# Fitting a helical minibinder to the loops of YecD

How does a pair of helices grip a surface that mixes exposed charges with prolines and glycines? Charged groups need partners to compensate for the water they lose, while proline rings and bare backbone call for a close fit. This site on the isochorismatase family protein YecD, from Pseudomonadota, posed both problems at once.

Target sequence: MRSPLPPRGAVLLLIDLQCAIDHPSWGERNNPGAERQVARLLAHWRAQGWPVWHVRHDSTDATSHYRPGQPGHAFKPETAPIAGESIIPKQTNSAFIGTDLEKTLRDHGHDALVVAGVITNNSVEATVRMAGNLGLQAWLVADGCFTFARTDWHGTPRSAEDIHAMSLANLDGEYCTVVTADALLNALG

Starting binder, a 63-residue miniprotein: SREEDKRALRSLLAKLEESVADKQEMLATGEPGSEKIARNVREMIEHTEALQEEVREALAALS

Predicted starting complex, target first:
């Protein structure tokens, strides 16, 4: 049975919140206030001394704005790491593949994650699915994530919010518990 | 320390100002390719500006 709320001291895991995500080639996004919600969570975690870990995407694609050495690779200032917060570089969609994330969590006795970041249906979804399969407890912050519009498999245009909502629906109850930033802050505050 | 906290918030405020300016420049040069994307950028600016105000309030509380 999954708990509706994370324990105090759960790891705040932030996914791929780098300047690359603001490039207009992505198209129209949802949740234009997501970084502000993540900033509220960060302020609380920092005040409590709870662990904050940042996943940094280091794309190996020569044309990607996420490639190291490009301006887009830098963390967005709204949600950027501070001294003492861990950075987990990854080269795939899952933060667990080819990284030390699982080992580091286990070594520190962490089994609960609060996840936010981008994009909902790629790195966020891949990481949350894997966390669930690894037996970790995950809470996914719906209003701290976003994605972009895309055409579905049948050729129908779908808004960013449609894509986001379906990704959350596929994850909720199966791999994680979907929450809002307000629900977390009201309960853990 | 209180003084370290103030320095960090001022640094954050400066970086948020730069983030807004970058997005304003993007709008001015027409870099967003559609009105929907330009609207997204304006909404992001609004939220970053709201965050700036919250940071200013936090700084005032540490005075």
């Amino acid at each position: 049975m999954r708990s509706p709320l994370p324990p105090r001291g759960a790891v705040l895991l932030l996914i791929d919140l780098q300047c690359a995500i603001d490039h207009p080639s992505w198209g129209e996004r949802n949740n234009p206030g997501a970084e502000r919600q993540v900033a509220r969570l960060l302020a609380h975690w920092r005040a409590q001394g709870w662990p904050v870990w940042h996943v940094r995407h280091d794309s190996t694609d020569a044309t990607s704005h996420y490639r190291p050495g490009q301006p887009g690779h830098a963390f967005k200032p709204e949600t950027a790491p501070i001294a003492g917060e861990s950075i987990i570089p990854k080269q795939t969609n899952s933060a667990f593949i080819g990284t030390d994330l699982e080992k580091t969590l286990r070594d520190h006795g962490h089994d609960a994650l609060v996840v936010a970041g981008v994009i909902t249906n790629n790195s966020v979804e891949a990481t949350v699915r894997m966390a669930g399969n690894l037996g970790l407890q995950a809470w996914l912050v719906a209003d701290g994530c976003f994605t972009f519009a895309r055409t579905d498999w049948h050729g129908t245009p779908r808004s960013a919010e449609d894509i986001h909502a379906m990704s959350l629906a596929n994850l909720d109850g199966e791999y994680c518990t979907v929450v809002t930033a307000d629900a977390l802050l009201n309960a853990l505050g | 320390s209180r003084e370290e906290d103030k320095r960090a918030l001022r640094s954050l405020l400066a970086k948020l100002e730069e983030s807004v300016a970058d997005k304003q420049e993007m709008l001015a040069t027409g870099e967003p390719g559609s009105e929907k994307i330009a609207r997204n950028v304006r909404e992001m600016i609004e939220h970053t500006e709201a965050l700036q105000e919250e940071v200013r309030e936090a700084l005032a509380a540490l005075s």

The binder's first helix lay near the target's Asp22, Pro24 and Glu78. Its second ran along the loop from Gly27 to Gly33 and on to the helical residues Arg36 and Ala39. A script chose the swaps, and each variant was compared with the baseline, the best design up to that point. All structures and binding effects here were computed, and none was measured in a laboratory.

## K15E and E31A

With K15E and E31A, computed binding went up. In the binder's first helix, Lys15 had only grazed the target's Pro77, whereas Glu15 rested against it. In the binder's connecting loop, Ala31 kept little of Glu31's contact with target Pro24. The gain may have come from a better fit at Pro77 or from removing an acid near an acidic patch. Both swaps entered the baseline.

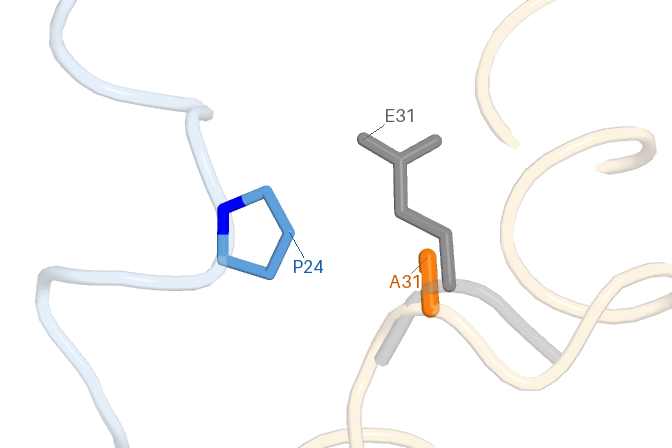
E31A beside target Pro24, with the old side chain in gray, the new one in orange and target residues in blue. The close-ups each come from a single predicted structure, whose polar contacts are dashed; the text counts only contacts that most of the models share.

## M44R and A50I

Pairing M44R with A50I was predicted to be very harmful, leaving no reliable docking arrangement. On the binder's second helix, Met44 had lain against target Arg29, and Ala50 against target Arg36. Arginine beside arginine risks repulsion, and a branched isoleucine might crowd a spot that suited alanine. The baseline stood.

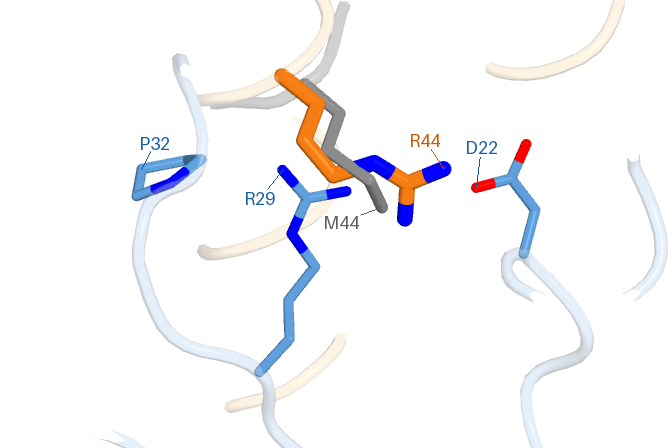
M44R with target Asp22, Arg29 and Pro32.

## S19A and L51K

The variant carrying S19A and L51K was predicted to bind far worse and was dropped. The binder's Ser19 had hydrogen-bonded to target Glu78, while Leu51 nestled against Glu78 and Ala39. Alanine lacks the hydroxyl, and lysine brings charge to a nonpolar contact. Either could explain why no convincing complex emerged.

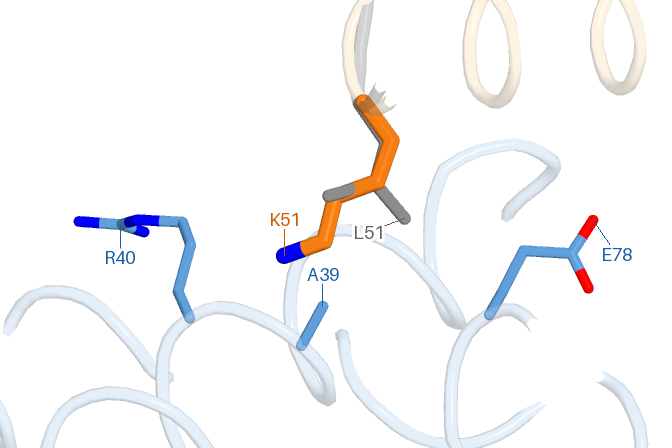
L51K overlaid on the baseline pose, near target Ala39, Arg40 and Glu78.

## N40E and H47N

Computed binding fell steeply with N40E and H47N, and the binder's placement became uncertain. Its Asn40 had touched target Glu28 and Arg29 and hydrogen-bonded to the Arg29 backbone, while His47 covered target Pro32 and Gly33. Adding an acid near Glu28 while removing a ring may have unsettled this stretch of the second helix. The pair was discarded.

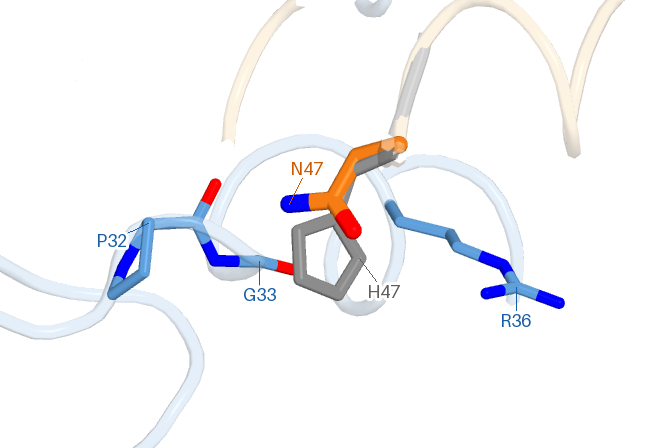
H47N superimposed on the baseline pose, with target Pro32, Gly33 and Arg36.

## E15Y and S19M

E15Y with S19M was predicted to bind much worse, so the baseline stayed. The binder's Tyr15 kept the contact with target Pro77 and added a hydrogen bond to Glu78, but Met19 lost serine's bond and hardly reached that residue. Other contacts shifted too: binder Lys36 gained a salt bridge to target Glu28, while Lys23 lost its bridge to target Asp22. The new interactions apparently did not repay the losses.

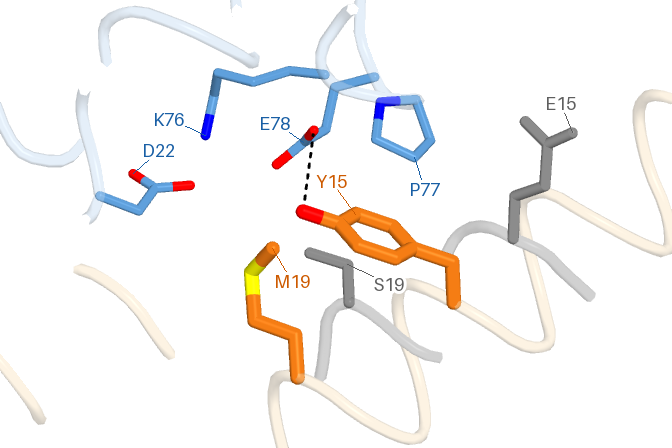
E15Y and S19M near target Asp22, Lys76, Pro77 and Glu78.

## K23Y and E43N

Swapping in K23Y and E43N sent computed binding sharply down, with no dependable model of the complex. The binder's Lys23 had paired with target Asp22, despite sitting near the like-charged Lys76, and tyrosine could not replace that salt bridge. Asn43 also offered less reach than Glu43, which had leaned on target Pro32. Neither swap was kept.

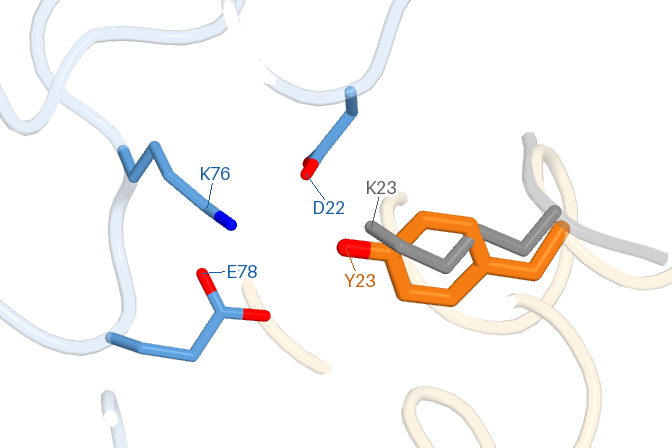
K23Y placed on the baseline pose, beside target Asp22, Lys76 and Glu78.

## I37H and N40E

Together, I37H and N40E were predicted to be harmless, with no clear gain. Where the binder's Ile37 had touched target Gly27, histidine also reached Pro24 and Glu28 and hydrogen-bonded to the Gly27 backbone. Glu40 retained the backbone bond to target Arg29 but put negative charge near Glu28. These effects may have cancelled, and N40E was evidently tolerable in this company. The baseline was unchanged.

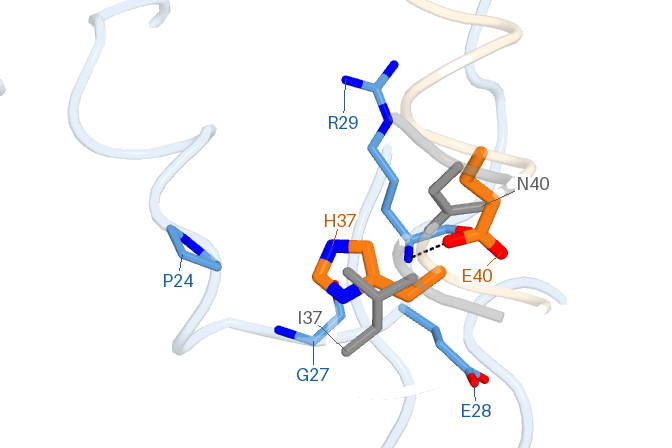
N40E and I37H along target Pro24, Gly27, Glu28 and Arg29.

## M26Q and E54Q

M26Q plus E54Q was predicted to be severely harmful and was rejected. In the baseline, the binder's Met26 only brushed target Asp22 and Pro24, but Glu54 formed a salt bridge with target Arg36. Losing that charge seems the likelier reason the binder found no clear position, although neither swap was tried alone.

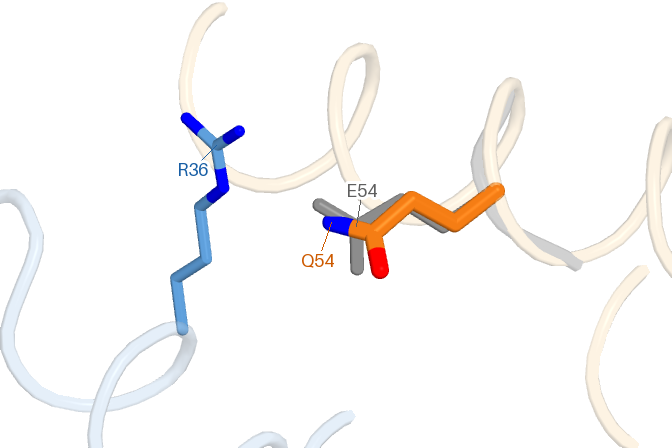
E54Q overlaid on the baseline pose, opposite target Arg36.

## S19H and L51H

Computed binding dropped a long way with S19H and L51H, and no trustworthy complex was found. Histidine can donate a hydrogen bond, but its ring may have been too bulky to replace the binder's Ser19 at target Glu78. It was also a flatter, more polar neighbor than Leu51 for target Ala39. The baseline held.

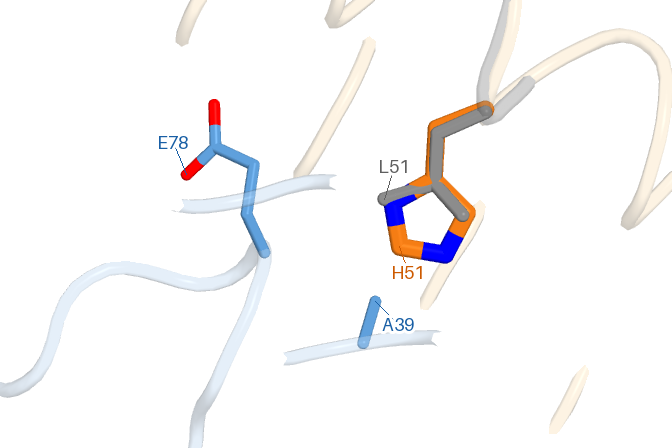
L51H mapped onto the baseline pose, with target Ala39 and Glu78.

## E17Q and I37V

The combination of E17Q and I37V was predicted to bind better. Binder position 17 made no lasting contact with the target before or after. Val37, though smaller than isoleucine, touched target Glu28 as well as Gly27, and binder Met26 settled against Pro24. A closer fit is plausible, as is a benefit from shedding negative charge. This became the baseline.

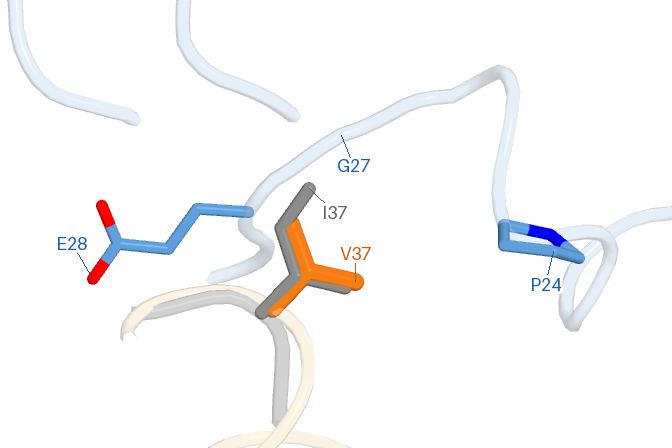
I37V next to target Pro24, Gly27 and Glu28.

## A31I and L51D

A31I and L51D were predicted to do heavy damage, and the docking was unresolved. The binder's Ala31 had only skimmed target Pro24, so the more obvious suspect was Asp51, which replaced leucine's nonpolar surface with an acid near target Glu78. Both swaps were left behind.

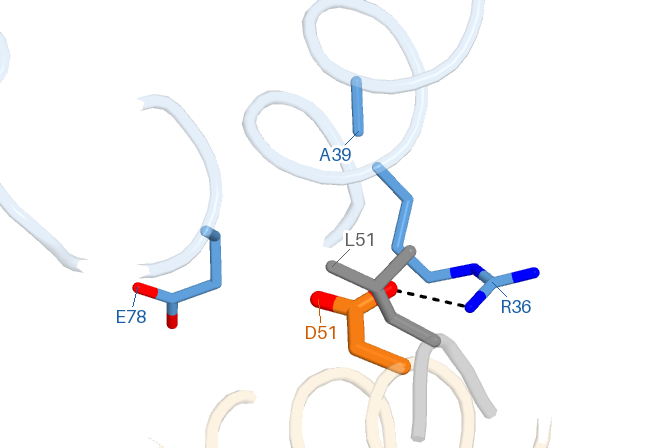
L51D with target Arg36, Ala39 and Glu78.

## V37S and T48D

After V37S and T48D, computed binding went far down and no stable placement emerged. The binder's Thr48 had touched and hydrogen-bonded to target Glu78, which aspartate would be expected to repel. Ser37 also offered less surface than valine to target Gly27 and Glu28. The baseline remained.

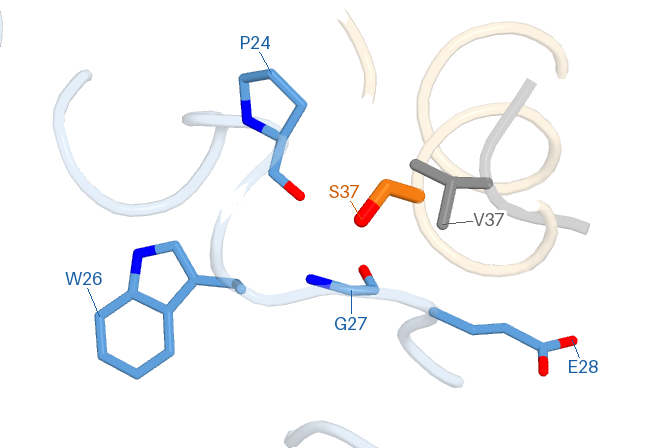
V37S superimposed on the baseline pose, near target Pro24, Trp26, Gly27 and Glu28.

## P32L and E54D

The P32L and E54D variant was predicted to bind worse and was set aside. In the binder's loop, Leu32 made fuller contact with target Pro24 than proline had. Asp54 preserved the salt bridge to target Arg36, but binder Thr48 stopped resting against Glu78. These contacts did not clearly explain the decline; the shorter acid or a looser loop may have shifted the helix.

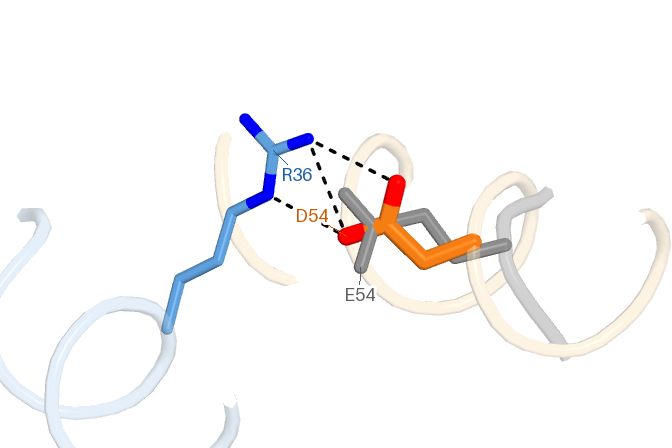
E54D facing target Arg36.

## L12F and L16R

Introducing L12F and L16R lowered computed binding drastically, leaving the binder's position in doubt. Its Leu12 had been at the fringe of target Pro77, while Leu16 sat against both Pro77 and Glu78. Arginine might have paired with that acid, but the larger side chains perhaps could not fit between helix and loop. Neither was retained.

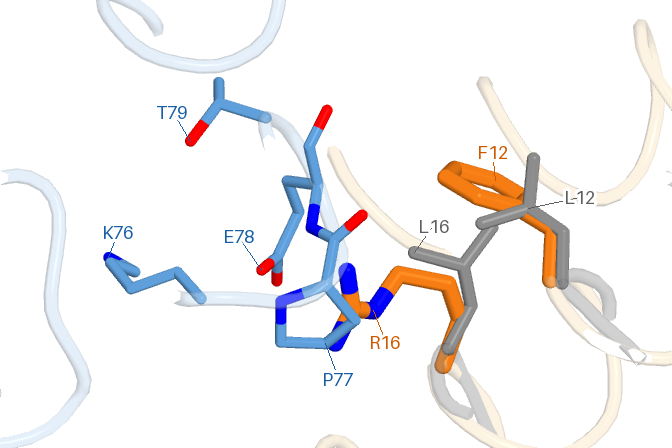
L16R and L12F overlaid on the baseline pose, beside target Lys76, Pro77, Glu78 and Thr79.

## E18G and H47N

E18G with H47N was predicted to be helpful, and both were kept. Binder position 18 had no persistent target contact in either form. Asn47 traded histidine's contact with target Pro32 and Gly33 for a hydrogen bond to the Pro32 backbone and contact with Arg36. That bond may have helped, as may the loss of another acid. H47N had fared badly alongside N40E on an earlier baseline, so its value seemed to depend on context.

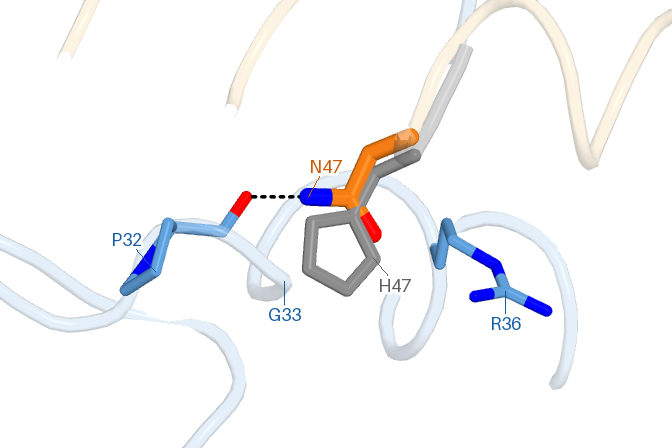
H47N with target Pro32, Gly33 and Arg36.

## What this target wants from a binder

The best design carried K15E, E17Q, E18G, E31A, I37V and H47N. It was predicted to bind far better than the start, with a confidently modelled interface.

Final sequence: SREEDKRALRSLLAELQGSVADKQEMLATGAPGSEKVARNVREMIENTEALQEEVREALAALS

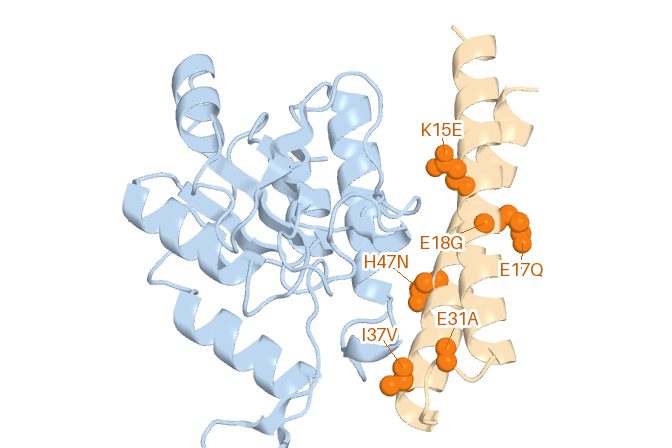
The final complex, with the target in pale blue, the binder in pale orange and side chains that differ from the start as orange spheres.

Because swaps always came in pairs, preferences at single positions remain inferences. Around target Glu78, the predictions favor small hydrogen-bond donors, the binder's Ser19 and Thr48, flanked by nonpolar Leu16 and Leu51. They also favor complementary charges: binder Lys23 for target Asp22, Glu54 for Arg36 and, in the final model, Arg39 for Glu28.

Along the target's loop from Gly27 to Gly33, they favor compact Val37, uncharged Met44, and asparagines at binder positions 40 and 47 that bond to exposed backbone. They argue against removing the hydroxyl at 19, putting charged or polar groups at 16 or 51, neutralizing 23 or 54, and setting like charges opposite the target's Arg29 or Glu78.